Nanobody variants against a bacterial YbjN domain-containing protein

The starting design is a 116-residue nanobody: QLQLVESGGGLVQAGGSLRLSCTASGSALFMGWFRQGPGKEREFVAYIITRDGSTYYADSVKGRFTISRDNAKNTLYLQMNSLKSEDTAVYYCAASNTLSIDSAVWGKGTRVTVSS

Its target is a bacterial YbjN domain-containing protein: MPKLNTKESIIEFMKQEGFEVKEQKGDVLVLTDEDGFTIFSAINDMQIEFMVDICGEKDLKQDRLLEAYKKLLDMNTEILPTCYGIDNSDSGNSRIVLVDSLALENLDENELQLSLSSLAQNTINAVRMLNPYLINPMSV

Computed backbone of the complex, before any changes:
Amino acid sequence: MPKLNTKESIIEFMKQEGFEVKEQKGDVLVLTDEDGFTIFSAINDMQIEFMVDICGEKDLKQDRLLEAYKKLLDMNTEILPTCYGIDNSDSGNSRIVLVDSLALENLDENELQLSLSSLAQNTINAVRMLNPYLINPMSV
Amino acid sequence: QLQLVESGGGLVQAGGSLRLSCTASGSALFMGWFRQGPGKEREFVAYIITRDGSTYYADSVKGRFTISRDNAKNTLYLQMNSLKSEDTAVYYCAASNTLSIDSAVWGKGTRVTVSS
């Protein structure tokens, strides 16, 4: 089996799994599968980083934010290897995200496959849980 | 670039039925319907998660409207039964890869007029 030890080999595996590179923004790839599931990925010499954008903090009912965030934290005990988080890199525009990262040393296909499938499933799990907290579904 | 084209709008009597279609040039994780009545803000009607088929409805349409999708045709449907005058609106198809409207793509809309 081909080793997953280069950026090119990892991208080829993701293409075999149904992902297409839609865009590259600097060192970040934007990959989308046939269902529209979209992953942002950065791949360097040591690791793969994955991030899925779920929604903005301002998409949620502001008087129920603490309740929603506690539930996301509670879910984190059961969604390994993935983790929900808050991306605060854009000031005033906090995003709820789902992340994972994988070391490249001795990476096998099973580990990458588990990460990709977990990201997809736990995106859906977040959507189902967050639905009652949305100001308006699919909107702000 | 994803494109959405709605069809099926028209004039219908109260109590009647109408089926809207939205053909998409590709896939999105979330697809749904919104509507904008005269003098009103655009409001949520229904959405479907394409990966698992889960559906969600506004309270005002539950039991009367059904959202569905033909995966092979990338076509979203809205079956509207027991139509009321307050259902009169322009109906918009929307698609997004996140729960945020900021990433949503919208169709041009199709008009539904419910006469009494």

All structures and outcomes here are computed predictions, and none comes from an experiment. Numbering is sequential along each chain and follows no antibody scheme.

The binder sits across a helix and neighbouring strands and loops. Its Arg51 forms salt bridges with target Asp33 and Asp35, and its Asp52 pairs with Arg128 on the helix. Binder Phe34, Phe44 and Tyr47 rest against the target loop carrying Pro137 and Met138. Each candidate is made from, and compared with, the best design so far.

1. A28Y enlarges a binder alanine that only grazes target Asp35 and Gly36. The candidate ranks higher, and the substitution is kept. Tyrosine makes the same glancing contact, while binder Ile101 gains packing on target Met138 and binder Ser27 loses its packing on Asp35. These shifts do not clearly explain the gain.

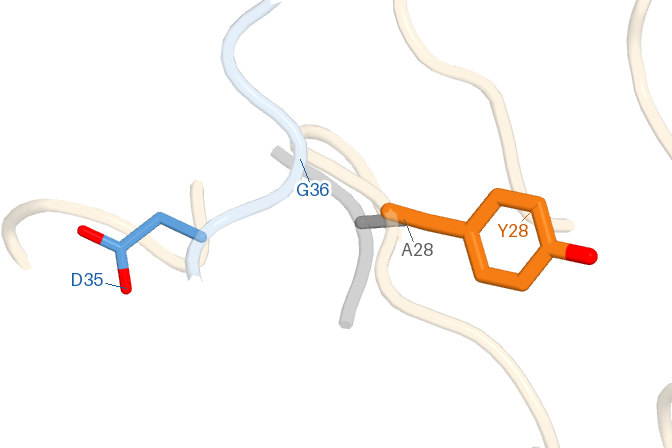
A28Y beside target Asp35 and Gly36, with the old side chain gray, the new one orange and target residues blue. The close-ups each come from a single predicted structure, whose polar contacts are dashed; the discussion ignores those that don't recur across predictions.

2. T50S/D102K changes binder Thr50, which hydrogen-bonds to the backbone of target Asp35, and Asp102, which forms a salt bridge with target Lys58. Predicted affinity decreases, and both substitutions are dropped. Ser50 scarcely reaches Asp35, and Lys102 finds no stable partner. Either lost polar contact could be responsible.

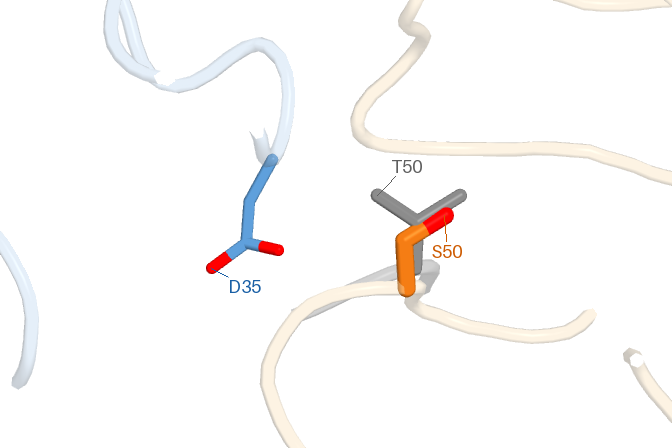
T50S beside target Asp35.

3. Y28A/I101T removes the ring that skims target Asp35 and Gly36 and replaces an isoleucine lying against target Met138, Ser139 and Val140. The pair comes out behind in the prediction and is set aside. Thr101 keeps that packing and adds hydrogen bonds to the loop's backbone, so the contacts offer no clear cause.

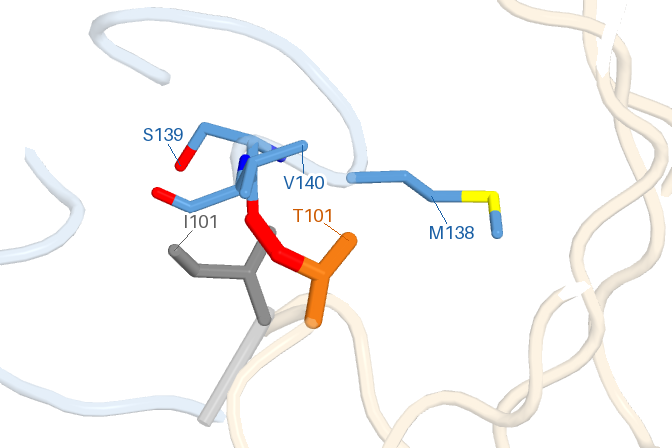
I101T with target Met138, Ser139 and Val140.

4. Y56N puts a small amide in place of the binder ring that rests on target Asn131. The candidate ranks lower, so Tyr56 stays. The complex is not modelled reliably enough to read contacts, though the loss of a broad packing surface is a plausible cause.

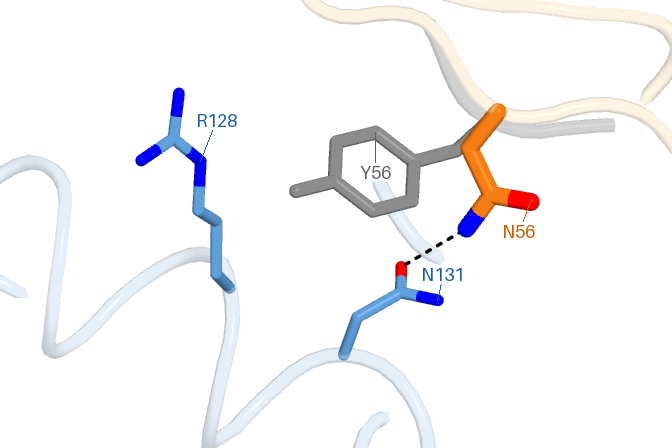
Y56N with target Arg128 and Asn131.

5. T98F/I101T replaces binder Thr98, which touches target Asp53, and Ile101, which lies along target Met138 to Val140. This candidate is superior by the score, and both substitutions carry forward. Phe98 settles on target Thr38 and Phe40, and Thr101 hydrogen-bonds to the backbone of target Ser139, although some hydrogen bonds disappear elsewhere. Aromatic packing on the strand may help, but neither substitution is tested alone.

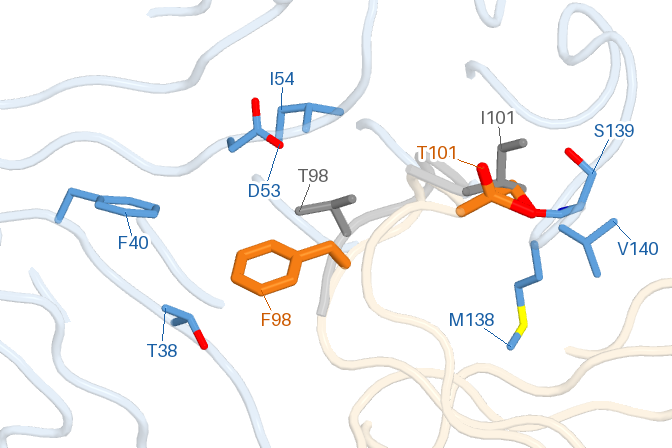
T98F/I101T with target Thr38, Phe40, Asp53 and Met138 to Val140.

6. L99F enlarges a binder leucine nestled against target Val127 and Leu134. Predicted affinity decreases sharply, and leucine is retained. The ring keeps those partners and also reaches target Cys55, Leu130 and Asn131. It may be too bulky for the space, despite touching more of the target.

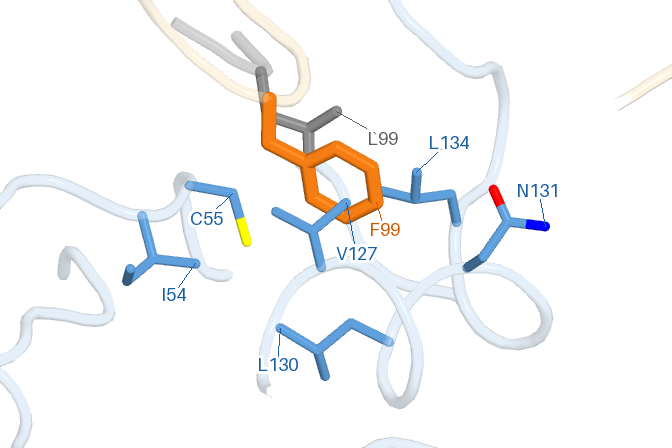
L99F among target Cys55, Val127, Leu130, Asn131 and Leu134.

7. L99M offers a flexible, unbranched chain where the same leucine meets target Val127 and Leu134. It ranks far lower and is not kept. Methionine extends to target Ile54 and Cys55, while binder Asp52 loses contact with target Ile124. Together with L99F, this suggests that leucine's compact, branched shape matters more than hydrophobicity alone.

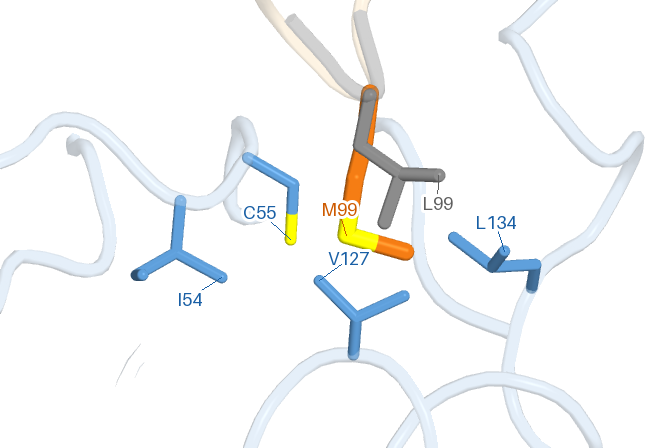
L99M among target Ile54, Cys55, Val127 and Leu134.

8. R51H replaces the binder arginine that pairs with target Asp33 and Asp35 and leans on Ile124. The candidate falls far behind in the prediction, so Arg51 remains. No dependable pose emerges. Histidine is shorter and mostly uncharged, and probably cannot satisfy this acidic patch.

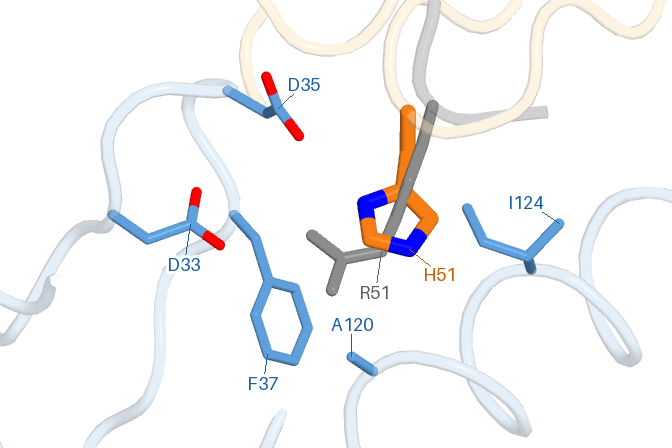
R51H with target Asp33, Asp35 and Ile124.

9. D52T neutralizes the binder aspartate that forms a salt bridge with target Arg128 and touches Ile124. The result is far inferior by the score and is discarded. The binder's placement is uncertain, but threonine cannot form the salt bridge, which likely accounts for the drop.

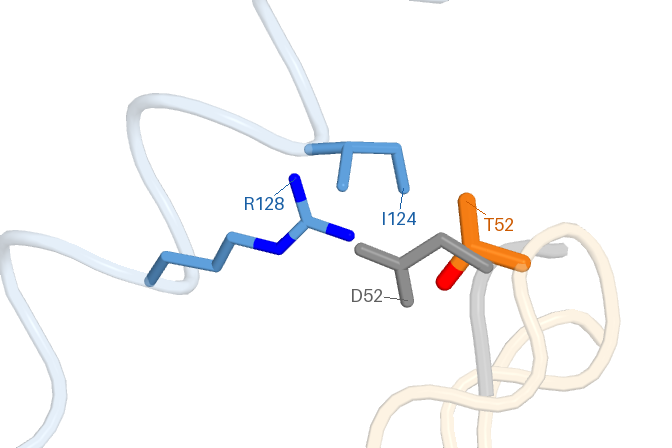
D52T with target Ile124 and Arg128.

10. L29F changes a binder leucine whose contact is a backbone-to-backbone hydrogen bond with target Asp35. Predicted affinity increases, making this the best design so far. Phe29 keeps the bond and lays its ring against target Gly36, Phe37, Thr123 and Ile124. It appears to cover a largely nonpolar patch between strand and helix that leucine leaves unused.

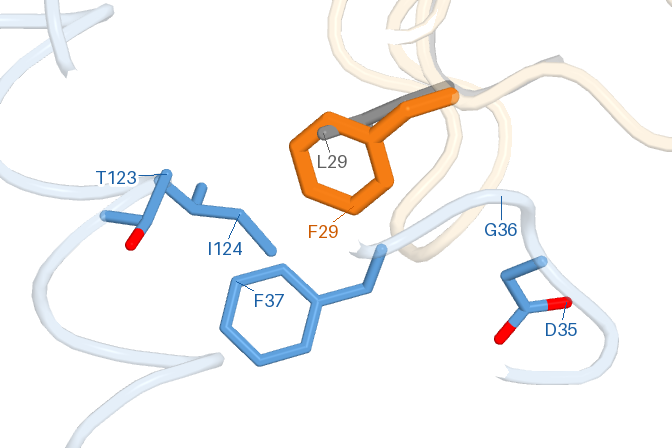
L29F with target Asp35, Gly36, Phe37, Thr123 and Ile124.

11. Y56E puts an acid in place of the binder tyrosine, which now lies on target Arg128 and Asn131. The candidate ranks lower and is dropped. Glu56 only brushes Asn131 and makes no salt bridge with Arg128. This stretch of helix seems to prefer a ring's surface to a complementary charge at position 56.

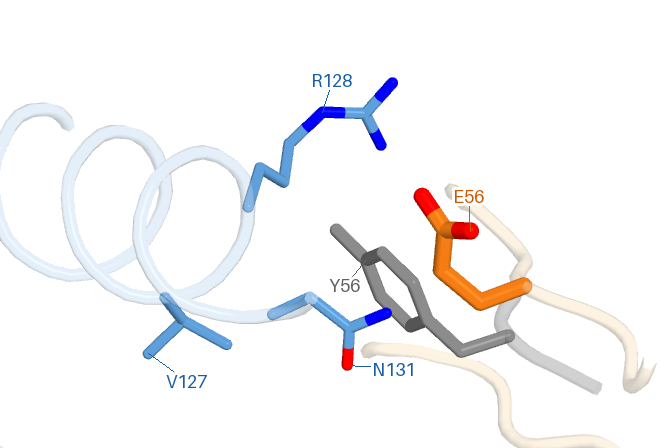
Y56E with target Val127, Arg128 and Asn131.

12. T50L/Y56H alters binder Thr50, hydrogen-bonded to the backbone of target Asp35, and Tyr56, resting on target Arg128 and Asn131. The pair is inferior by the score, and neither is kept. Leu50 touches Asp35 without the hydrogen bond, and His56 holds only Asn131. The missing hydroxyl at position 50, the smaller ring or both may be the cause.

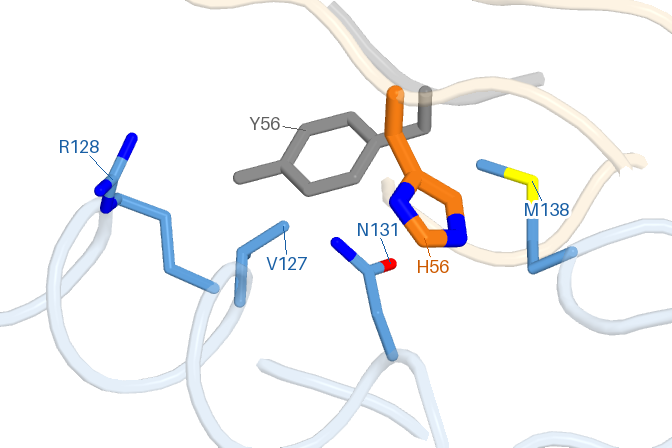
Y56H with target Val127, Arg128, Asn131 and Met138.

13. Y28A restores alanine where the binder tyrosine lightly touches target Asp35 and Gly36. It comes out far ahead in the prediction and is carried forward. Ala28 is just as peripheral, but binder Phe34 gains contact with target Val140, and binder Phe44 and Thr101 with target Met138. Other contacts lapse, including the hydrogen bond from binder Tyr47 to target Asn131. Since tyrosine is preferred in candidate 1, the effect seems to depend on context, perhaps on how the binder sits once Phe29 and Phe98 are present.

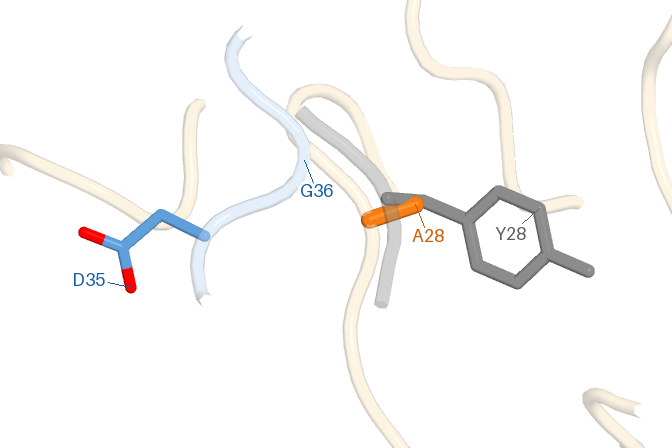
Y28A beside target Asp35 and Gly36.

14. S27H/Y47L replaces binder Ser27, which hydrogen-bonds to the backbone of target Glu34, and Tyr47, which covers target Pro137 and Met138. The candidate ranks much lower and is set aside. His27 loses the hydrogen bond, and Leu47 retains only Met138. Both losses could matter, and their effects cannot be separated.

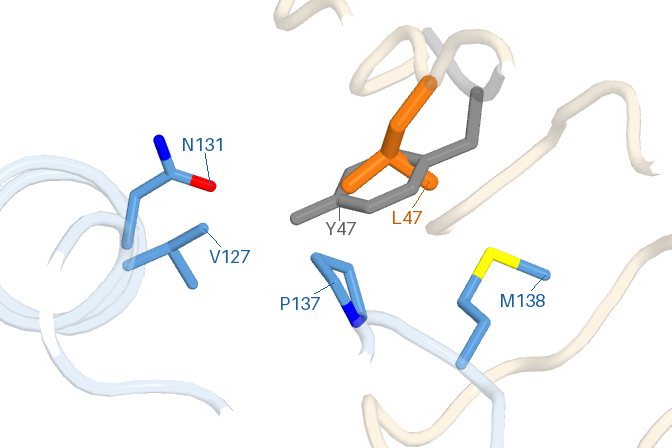
Y47L with target Val127, Asn131, Pro137 and Met138.

15. Y47E exchanges the same binder ring over target Pro137 and Met138 for a carboxylate. Predicted affinity decreases steeply, so Tyr47 stays. Glu47 touches Met138 and Ser139 but leaves Pro137, and binder Ile49 and Tyr56 lose contact with target Val127. A charged group probably suits this nonpolar surface poorly.

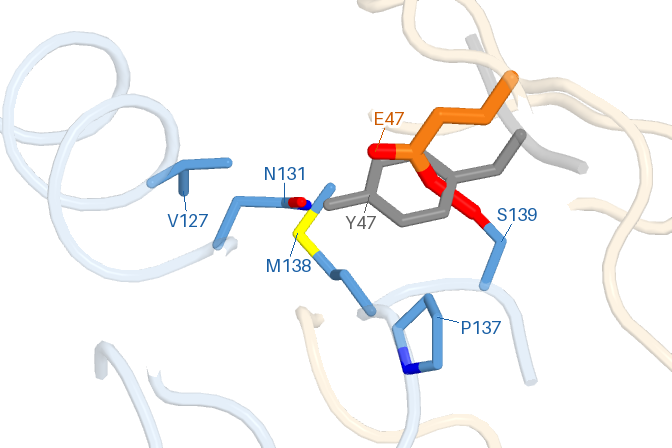
Y47E with target Val127, Pro137, Met138 and Ser139.

16. F98Y adds a hydroxyl to the binder ring seated on target Thr38 and Phe40. The candidate is far inferior by the score, and Phe98 is retained. Tyr98 trades Phe40 for target Asp53, and binder Ser27 loses its hydrogen bond to target Glu34. The hydroxyl may draw the ring away from its aromatic partner.

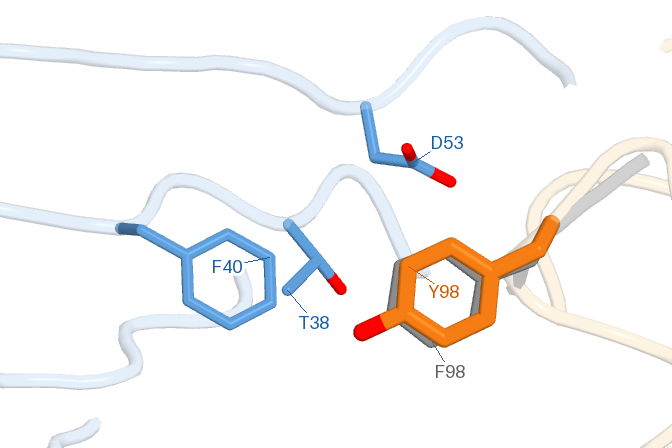
F98Y with target Thr38, Phe40 and Asp53.

The best design overall is candidate 13, which carries L29F/T98F/I101T and ranks far higher than the start: QLQLVESGGGLVQAGGSLRLSCTASGSAFFMGWFRQGPGKEREFVAYIITRDGSTYYADSVKGRFTISRDNAKNTLYLQMNSLKSEDTAVYYCAASNFLSTDSAVWGKGTRVTVSS

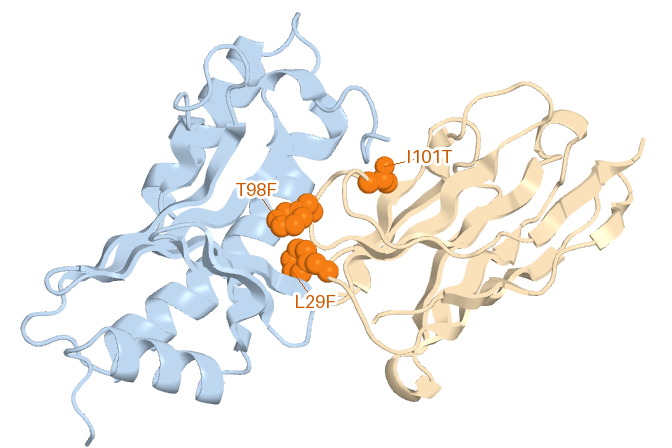
The final complex, with the target pale blue, the binder pale orange and side chains that differ from the start as orange spheres.

Against this target, the predictions favor matched charges beside closely fitted nonpolar side chains. Binder Arg51 should face target Asp33 and Asp35, and binder Asp52 should face target Arg128. Rings are favored at binder Phe29, between the target's strand and helix; Tyr47, over target Pro137 and Met138; Tyr56, along the helix; and Phe98, on target Thr38 and Phe40. Leucine is the best residue tried at position 99, and alanine is preferred at 28 in the final context. Binder Ser27, Thr50, Thr101 and Asp102 offer polar contacts, but their evidence comes only from paired substitutions.

The predictions argue against neutralizing positions 51 or 52, putting smaller or acidic residues at 47 or 56, adding a hydroxyl at 98, and lengthening the side chain at 99, even when that adds contacts.